The target is a calcineurin-like phosphoesterase domain-containing protein from Listeria: MKQWFISDTHYWHANILEFCNRKRMFADEKEMTERMVANWNAVVADDDIVYHCGDFSFGKSRVYTSLIISQLKGKIVLVKGNHDSSKDMRWLQNVYAPTKLEIVDAYRFKLHKQLLYLSHFPLEIGNCPNMWNVSGHVHDKPNTHIDQINVGCDSAFYASVVADENFGRPISATELLAEVARRS

The starting design is a 69-residue minibinder: SLSEDLRAFLIREARQARTEAEKQAGFGRFLQFIADRDGLEGLESISDDELDRIRRVFFGIADEAALRR

Predicted complex (target, then binder):
């Protein structure tokens, strides 16, 4: 069982192609979504866990989100983002929890002696050594503190470990811990 | 309401699935079948109420007769 990290996938979101220059890779949101799903499934196994820090899908209905969740391998722990509808998330939990999907507002756990605090928005943790905020939301913009790691797929960190042809692949726990070491 | 072939597909998948994981996978195959046959427009035509009736039958919460509404 391996652990993976990603955020702000924005499946089916046509406007993200322009907003975050994903048009450099994809002609439309359908191609984007299909290739991102393929790239996730190329590395994530069925018994793996993917921590997703929010803004999962911008499809028009529960059907689009259900289709994507059905296609993605591994269990997804989804930190609810500001564009993730509370009503739809509760419905999805009725279908997919606890084995396929878990939805949380924030999540804290230990990974190899590092405390990870998962949130959608970057948070200032303050006075807590060996704790790292893992988040999304700001896309290609920099975080304001060194202990804030942006795992959004438009972030500079994501681009440093995931090549464009593999866009949509989550960041491995090994890659995340290497970044923690680099910043330490 | 679902077309006859969609209802037949759903009922067949629902009857075959025994575990939660198999039900989740079968539900996904049903959605993919609609996407392959009718495209995204077919998926968009499924109302939230309709989708919830499908879910309830697929996961054994409601009787198959609910699909005829």
């Amino acid at each position: 069982m391996k652990q993976w990290f990603i955020s702000d996938t924005h499946y089916w979101h046509a406007n993200i192609l322009e907003f975050c220059n994903r048009k450099r890779m994809f002609a439309d949101e359908k191609e984007m979504t299909e290739r991102m799903v393929a790239n996730w499934n190329a590395v994530v196994a069925d018994d793996d866990i993917v921590y997703h820090c929010g803004d999962f899908s911008f499809g028009k209905s529960r059907v689009y989100t259900s289709l994507i969740i059905s296609q993605l391998k591994g269990k997804i722990v989804l930190v609810k983002g500001n564009h993730d509808s509370s009503k739809d998330m509760r419905w999805l939990q009725n279908v997919y929890a606890p084995t396929k999907l878990e939805i949380v507002d924030a999540y804290r756990f230990k990974l190899h002696k590092q405390l990870l605090y998962l949130s959608h928005f970057p948070l200032e943790i303050g006075n807590c050594p060996n704790m790292w905020n893992v988040s999304g939301h700001v896309h290609d913009k920099p975080n304001t503190h060194i202990d804030q790691i942006n795992v959004g797929c438009d972030s500079a960190f994501y681009a440093s470990v995931v090549a464009d042809e593999n866009f949509g692949r989550p960041i491995s726990a090994t890659e995340l811990l290497a970044e923690v070491a680099r910043r330490s | 309401s679902l077309s006859e072939d969609l209802r037949a597909f759903l009922i067949r998948e629902a009857r075959q699935a025994r575990t939660e994981a198999e039900k989740q996978a079968g539900f996904g195959r049903f959605l993919q079948f609609i996407a392959d046959r009718d495209g995204l427009e077919g998926l968009e035509s499924i109302s939230d109420d309709e989708l919830d009736r499908i879910r309830r039958v697929f996961f054994g919460i409601a009787d198959e007769a609910a699909l005829r509404r």

The binder's second, third and fourth helices face a mostly helical site on the target. One stretch of that site includes R62, V63, Y64 and L67; another includes W91, V95 and Y96. All structures and outcomes here are model-based predictions, untested by experiment. Each variant is made from the working design, the best so far, and compared with it.

## Variant 1

Problem: With G28->Q and I46->F, is the binder predicted to hold the target more firmly?

Solution: No, less firmly. On helix 2, Q28 packs against target S70, which glycine only grazed. In a loop, F46 gives up isoleucine's packing on target V63 for a backbone hydrogen bond to target K60. Binder L51 also loses target R62 and W91, so the added bulk may unsettle its neighbors. Neither swap is kept.

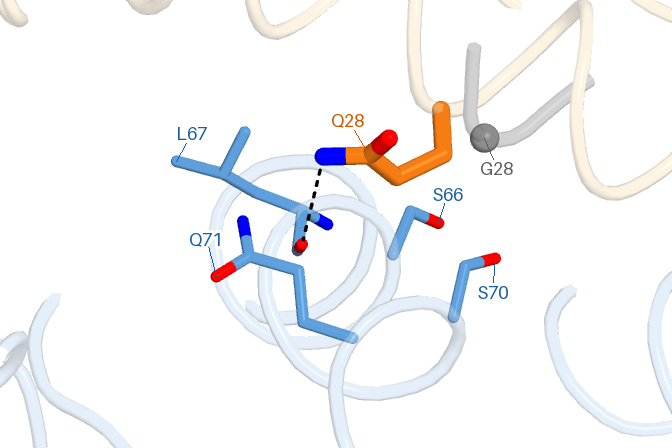
G28->Q near target S66, L67, S70 and Q71, with the old side chain gray, the new one orange and target residues blue. In every panel, a dashed line is a polar contact in that particular model; the description keeps to bonds found in a majority of the models.

## Variant 2

Problem: Is the F27->Y, D52->E variant predicted to be better, worse or a tie?

Solution: Worse. Y27, on helix 2, adds target Y96 to phenylalanine's contacts with W91 and V95. E52, on helix 4, retains the hydrogen bond to target W91. Binder D48 stops packing on target R62, but the contacts offer no clear explanation. Both swaps are dropped.

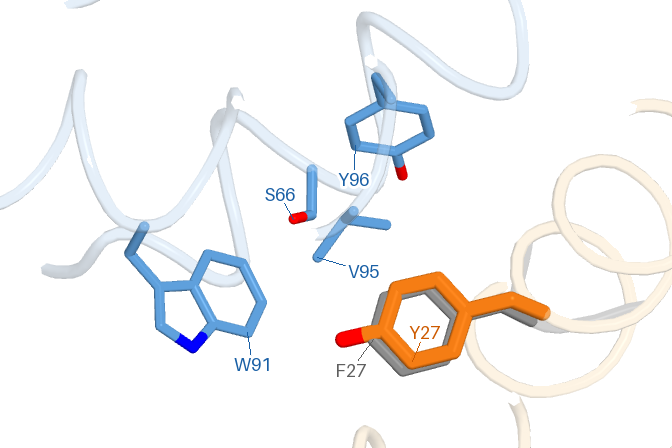
F27->Y beside target S66, W91, V95 and Y96.

## Variant 3

Problem: Do Q32->M, L43->F and L51->M increase predicted binding, decrease it or leave it unchanged?

Solution: They decrease it sharply, and the binder cannot be reliably placed. The swaps span all three contacting helices: Q32 hydrogen-bonded to target Q71, L43 packed on target V63 and Y64, and L51 on target R62, V63 and W91. No single swap can be blamed, and none is kept.

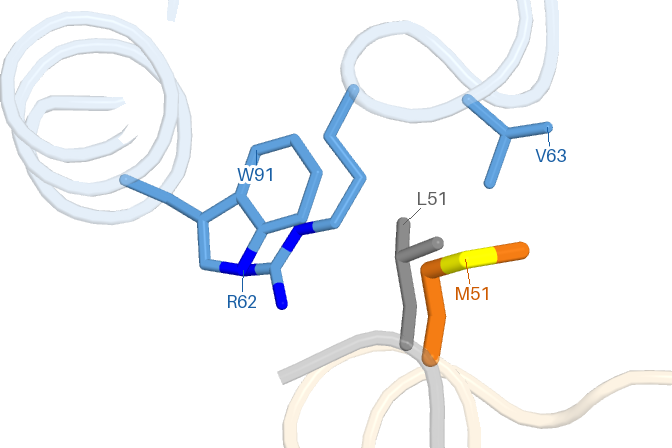
L51->M near target R62, V63 and W91.

## Variant 4

Problem: Would L31->A and R55->L give a firmer predicted hold?

Solution: No, a far weaker one, with no dependable bound structure. L31 on helix 2 covered target V63, S66 and L67, while R55 on helix 4 lay against target W91 and V95. Shortening both plausibly removes support from both stretches of the site. The working design stays.

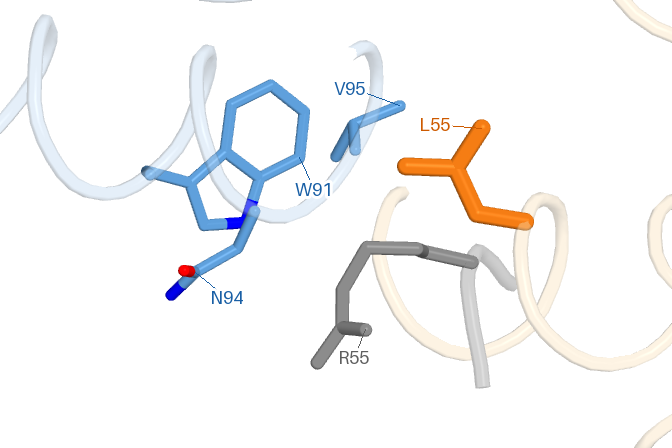
R55->L near target W91, N94 and V95.

## Variant 5

Problem: Is the prediction for L43->M with D52->Y better, worse or a tie?

Solution: Worse. M43, on helix 3, keeps target V63 and Y64 and also reaches L67. Y52, however, loses aspartate's hydrogen bond to target W91 and finds no lasting partner, which may outweigh the extra packing. Both are discarded.

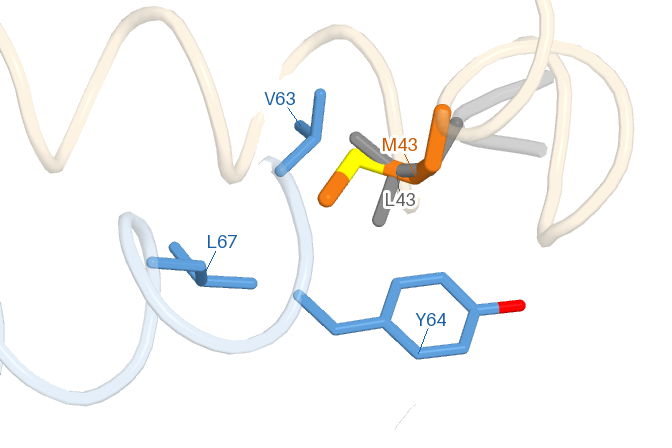
L43->M among target V63, Y64 and L67.

## Variant 6

Problem: How do R37->K and L40->R affect predicted binding?

Solution: They increase it greatly. Position 37, on helix 2, makes no lasting target contact either way. On helix 3, L40 packed on target W12 and Y64; R40 keeps W12 and forms a salt bridge with target E29. Arginine likely suits this spot because its long stem can lie against a ring while its charged tip reaches an acid. Binder A35 also gains target W12, and binder D36 pairs with target K30. Both swaps enter the working design.

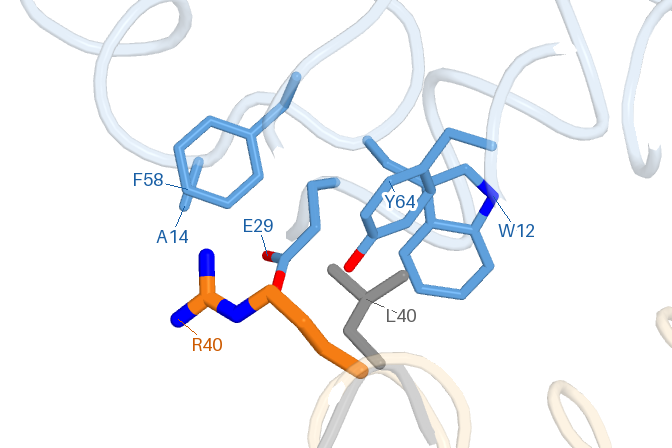
L40->R near target W12, A14, E29, F58 and Y64, with the old binder laid onto the new pose.

## Variant 7

Problem: With D36->S and L51->Y, is a firmer hold expected?

Solution: No, a much weaker one, and the binder's placement becomes uncertain. Serine on helix 2 cannot reproduce D36's salt bridge with target K30, though it removes a like charge near target E34. Tyrosine may be too bulky for L51's place among target R62, V63 and W91. Neither is kept.

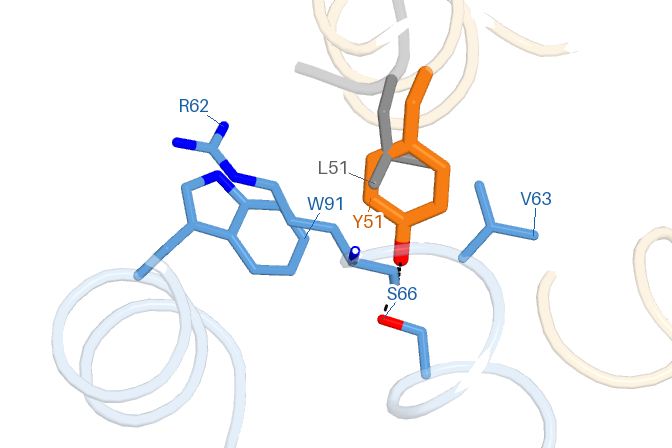
L51->Y near target R62, V63, S66 and W91.

## Variant 8

Problem: Better, worse or tie: what is predicted for L31->Q with R40->H?

Solution: Far worse, with no trustworthy pose. Glutamine puts a polar group where L31 packed on target S66 and L67. Histidine, shorter than arginine and mostly neutral, is unlikely to sustain the salt bridge to target E29. Either could matter, and both are dropped.

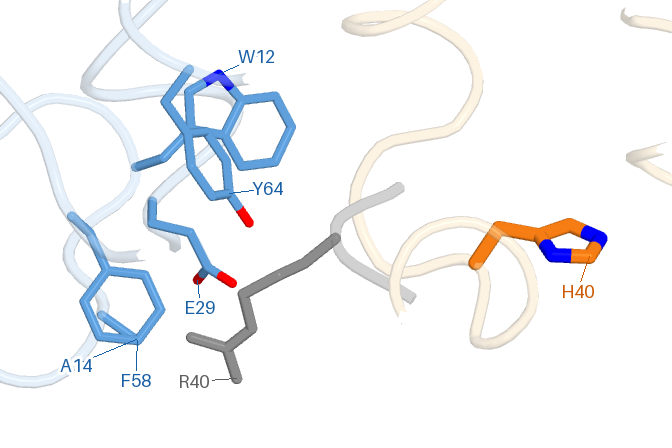
R40->H near target W12, A14, E29, F58 and Y64, with the variant laid onto the earlier design's pose.

## Variant 9

Problem: Is predicted binding increased, decreased or unchanged by E44->D and D48->H?

Solution: Essentially unchanged. D44, on helix 3, stops packing on target Y64 but keeps the hydrogen bonds to Y64 and target K60. H48, on helix 4, still packs on target R62, shedding both the salt bridge to it and a like charge near target D88. Those changes may cancel. The working design stays.

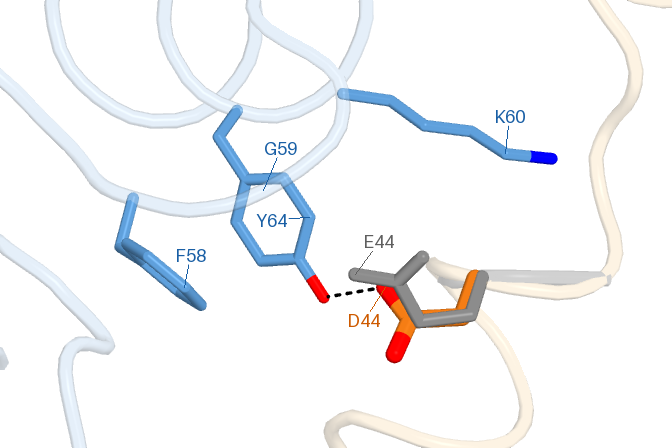
E44->D beside target F58, G59, K60 and Y64.

## Variant 10

Problem: Would Q24->R, S45->A and L51->M make the modelled hold firmer?

Solution: Yes, firmer. On helix 2, Q24 packed on target Y96 and hydrogen-bonded to the backbone of target V95. R24 does both and adds bonds to the Y96 backbone and target T99, probably helped by its reach and several donors. Position 45 has no lasting target contact, and M51 keeps leucine's partners, so methionine alone is unlikely to explain variant 3. Binder F27 gains target V95 and Y96. All three swaps carry forward, sharing the credit.

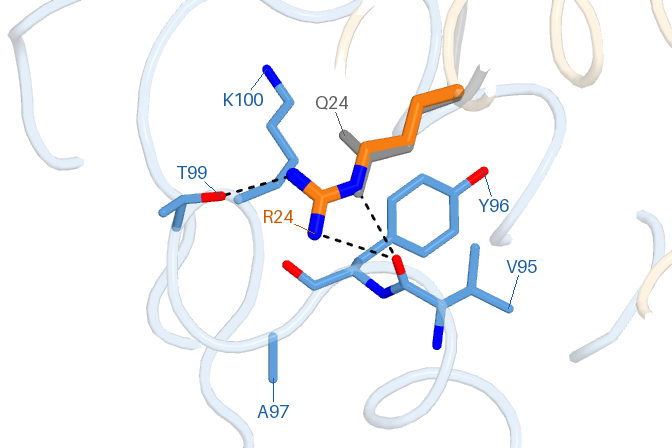
Q24->R near target V95, Y96, A97, T99 and K100.

## Variant 11

Problem: Is D48->E with F59->M predicted to be better, worse or a tie?

Solution: Far worse. E48 loses both packing and salt bridge with target R62, yet remains near the like-charged target D88. Farther along helix 4, M59 merely brushes target V95, where the phenylalanine ring packed. Uncompensated repulsion and thinner packing are plausible causes. Neither swap is kept.

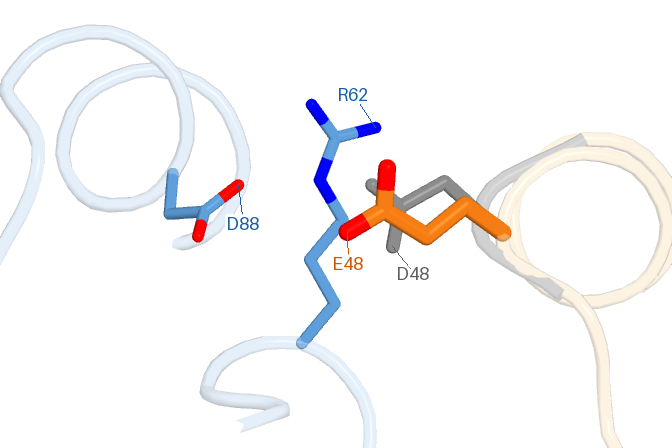
D48->E near target R62 and D88.

## Variant 12

Problem: What do L31->A and Q32->Y do to predicted binding?

Solution: They decrease it greatly. A31 still touches target L67 but loses S66. Its neighbor Y32 packs on target L67 and Q71 without glutamine's hydrogen bond. Every variant replacing L31 has fared badly, suggesting that its nonpolar bulk matters, though it never changes alone. Both are dropped.

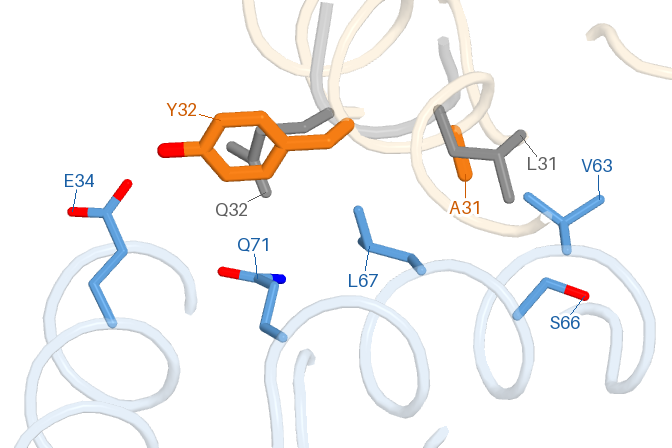
L31->A and Q32->Y near target E34, V63, S66, L67 and Q71.

## Variant 13

Problem: With R24->A and R55->E, is the binder predicted to grip more firmly?

Solution: No, far less firmly. A24 still packs on target Y96 but loses all of arginine's hydrogen bonds. E55 keeps contact with target W91, leaves V95 and forms a salt bridge with target R62, while binder D48 loses its own. Binder F27 also loses target V95 and Y96, so that end of the interface appears to loosen. The working design stays.

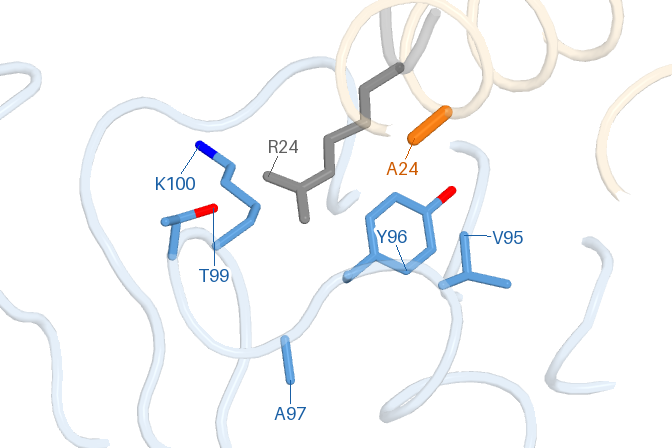
R24->A near target V95, Y96, A97, T99 and K100.

## Variant 14

Problem: Do Q32->H and E64->D give a better prediction, a worse one or a tie?

Solution: A tie. H32 keeps target L67 but loses the hydrogen bond to target Q71. On helix 5, binder D64 trades packing on target W91 for packing on R90 and a hydrogen bond to N94. The Q71 bond seems dispensable, or is offset here. Neither swap is adopted.

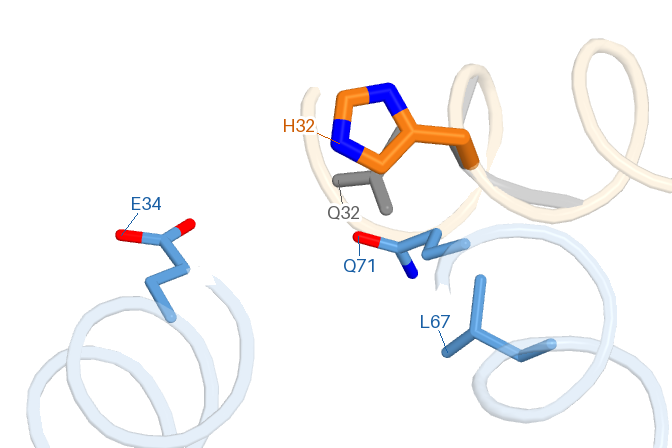
Q32->H near target E34, L67 and Q71.

## Variant 15

Problem: Do E20->L and E44->N increase, decrease or preserve predicted binding?

Solution: They increase it. Position 20, on helix 2, has no lasting target contact before or after. N44 keeps the hydrogen bonds to target K60 and Y64 while losing packing on Y64, and binder R24 gains a bond to the backbone of target A97. Removing two negative charges may help, but the contacts do not settle why. Both swaps join the working design.

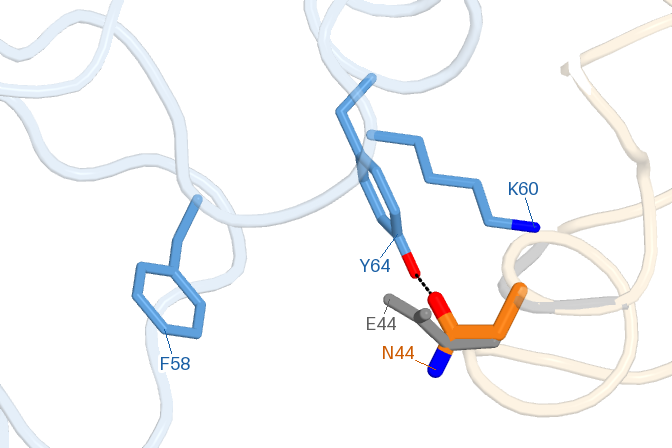
E44->N beside target F58, K60 and Y64.

## Variant 16

Problem: Would F9->Q and R55->F tighten the predicted hold?

Solution: No, they weaken it. Position 9, on helix 1, makes no lasting target contact, though losing its ring could affect the binder's fold. F55 packs on target W91 and V95 as arginine did, and binder F27 gains W91. The contacts do not explain the decline. Both are dropped.

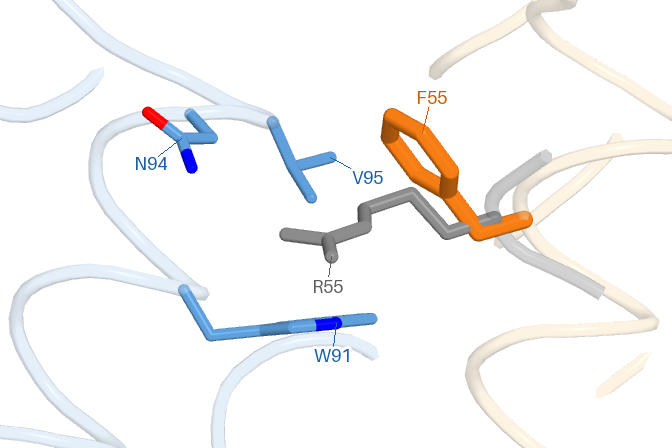
R55->F near target W91, N94 and V95.

## Variant 17

Problem: Is S1->M with R55->F predicted to be better, worse or a tie?

Solution: Worse. Residue 1, at the binder's tip, has no lasting target contact, and F55 again packs on target W91 and V95. Two declines with different partner swaps point toward R55->F, perhaps because arginine's flexibility or charge matters beyond packing. Neither swap is kept.

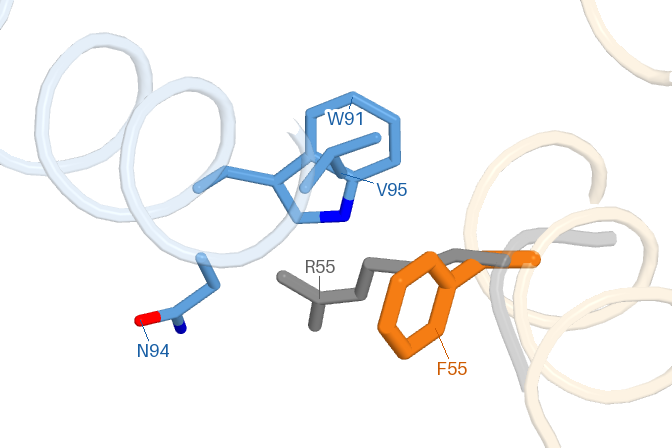
R55->F beside target W91, N94 and V95.

## What the target wants

The best design is variant 15, predicted to bind far better than the start. It carries E20->L, Q24->R, R37->K, L40->R, E44->N, S45->A and L51->M.

Its sequence: SLSEDLRAFLIREARQARTLAEKRAGFGRFLQFIADKDGREGLNAISDDEMDRIRRVFFGIADEAALRR

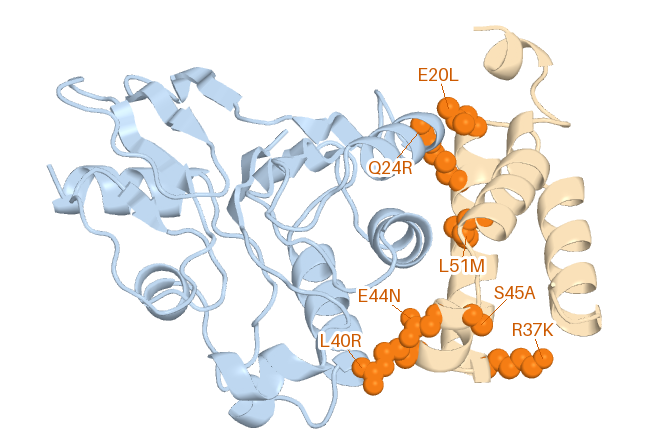
The final complex, with the target pale blue, the binder pale orange and side chains that differ from the start as orange spheres.

The predictions favor a nonpolar center flanked by long, positively charged side chains. Binder F27, L31, L43, I46, M51 and F59 cover the surface around target V63, L67, W91 and V95, with leucine or methionine fitting at 51. Arginine at binder position 40 links target W12 and E29, arginine at 24 bonds to the target backbone from V95 to A97, and arginine at 55 lies on target W91 and V95.

Short polar side chains suit the edges: binder N44 bonds to target Y64, while binder D48 and D52 pair with target R62. Histidine appears tolerable at 32 and 48.

The predictions disfavor small or polar residues at 31, replacing the three arginines, new aromatic rings at 43, 46, 51 or 52, and an acid near target D88 that cannot also reach R62. Because swaps always come in groups, these preferences remain inferences.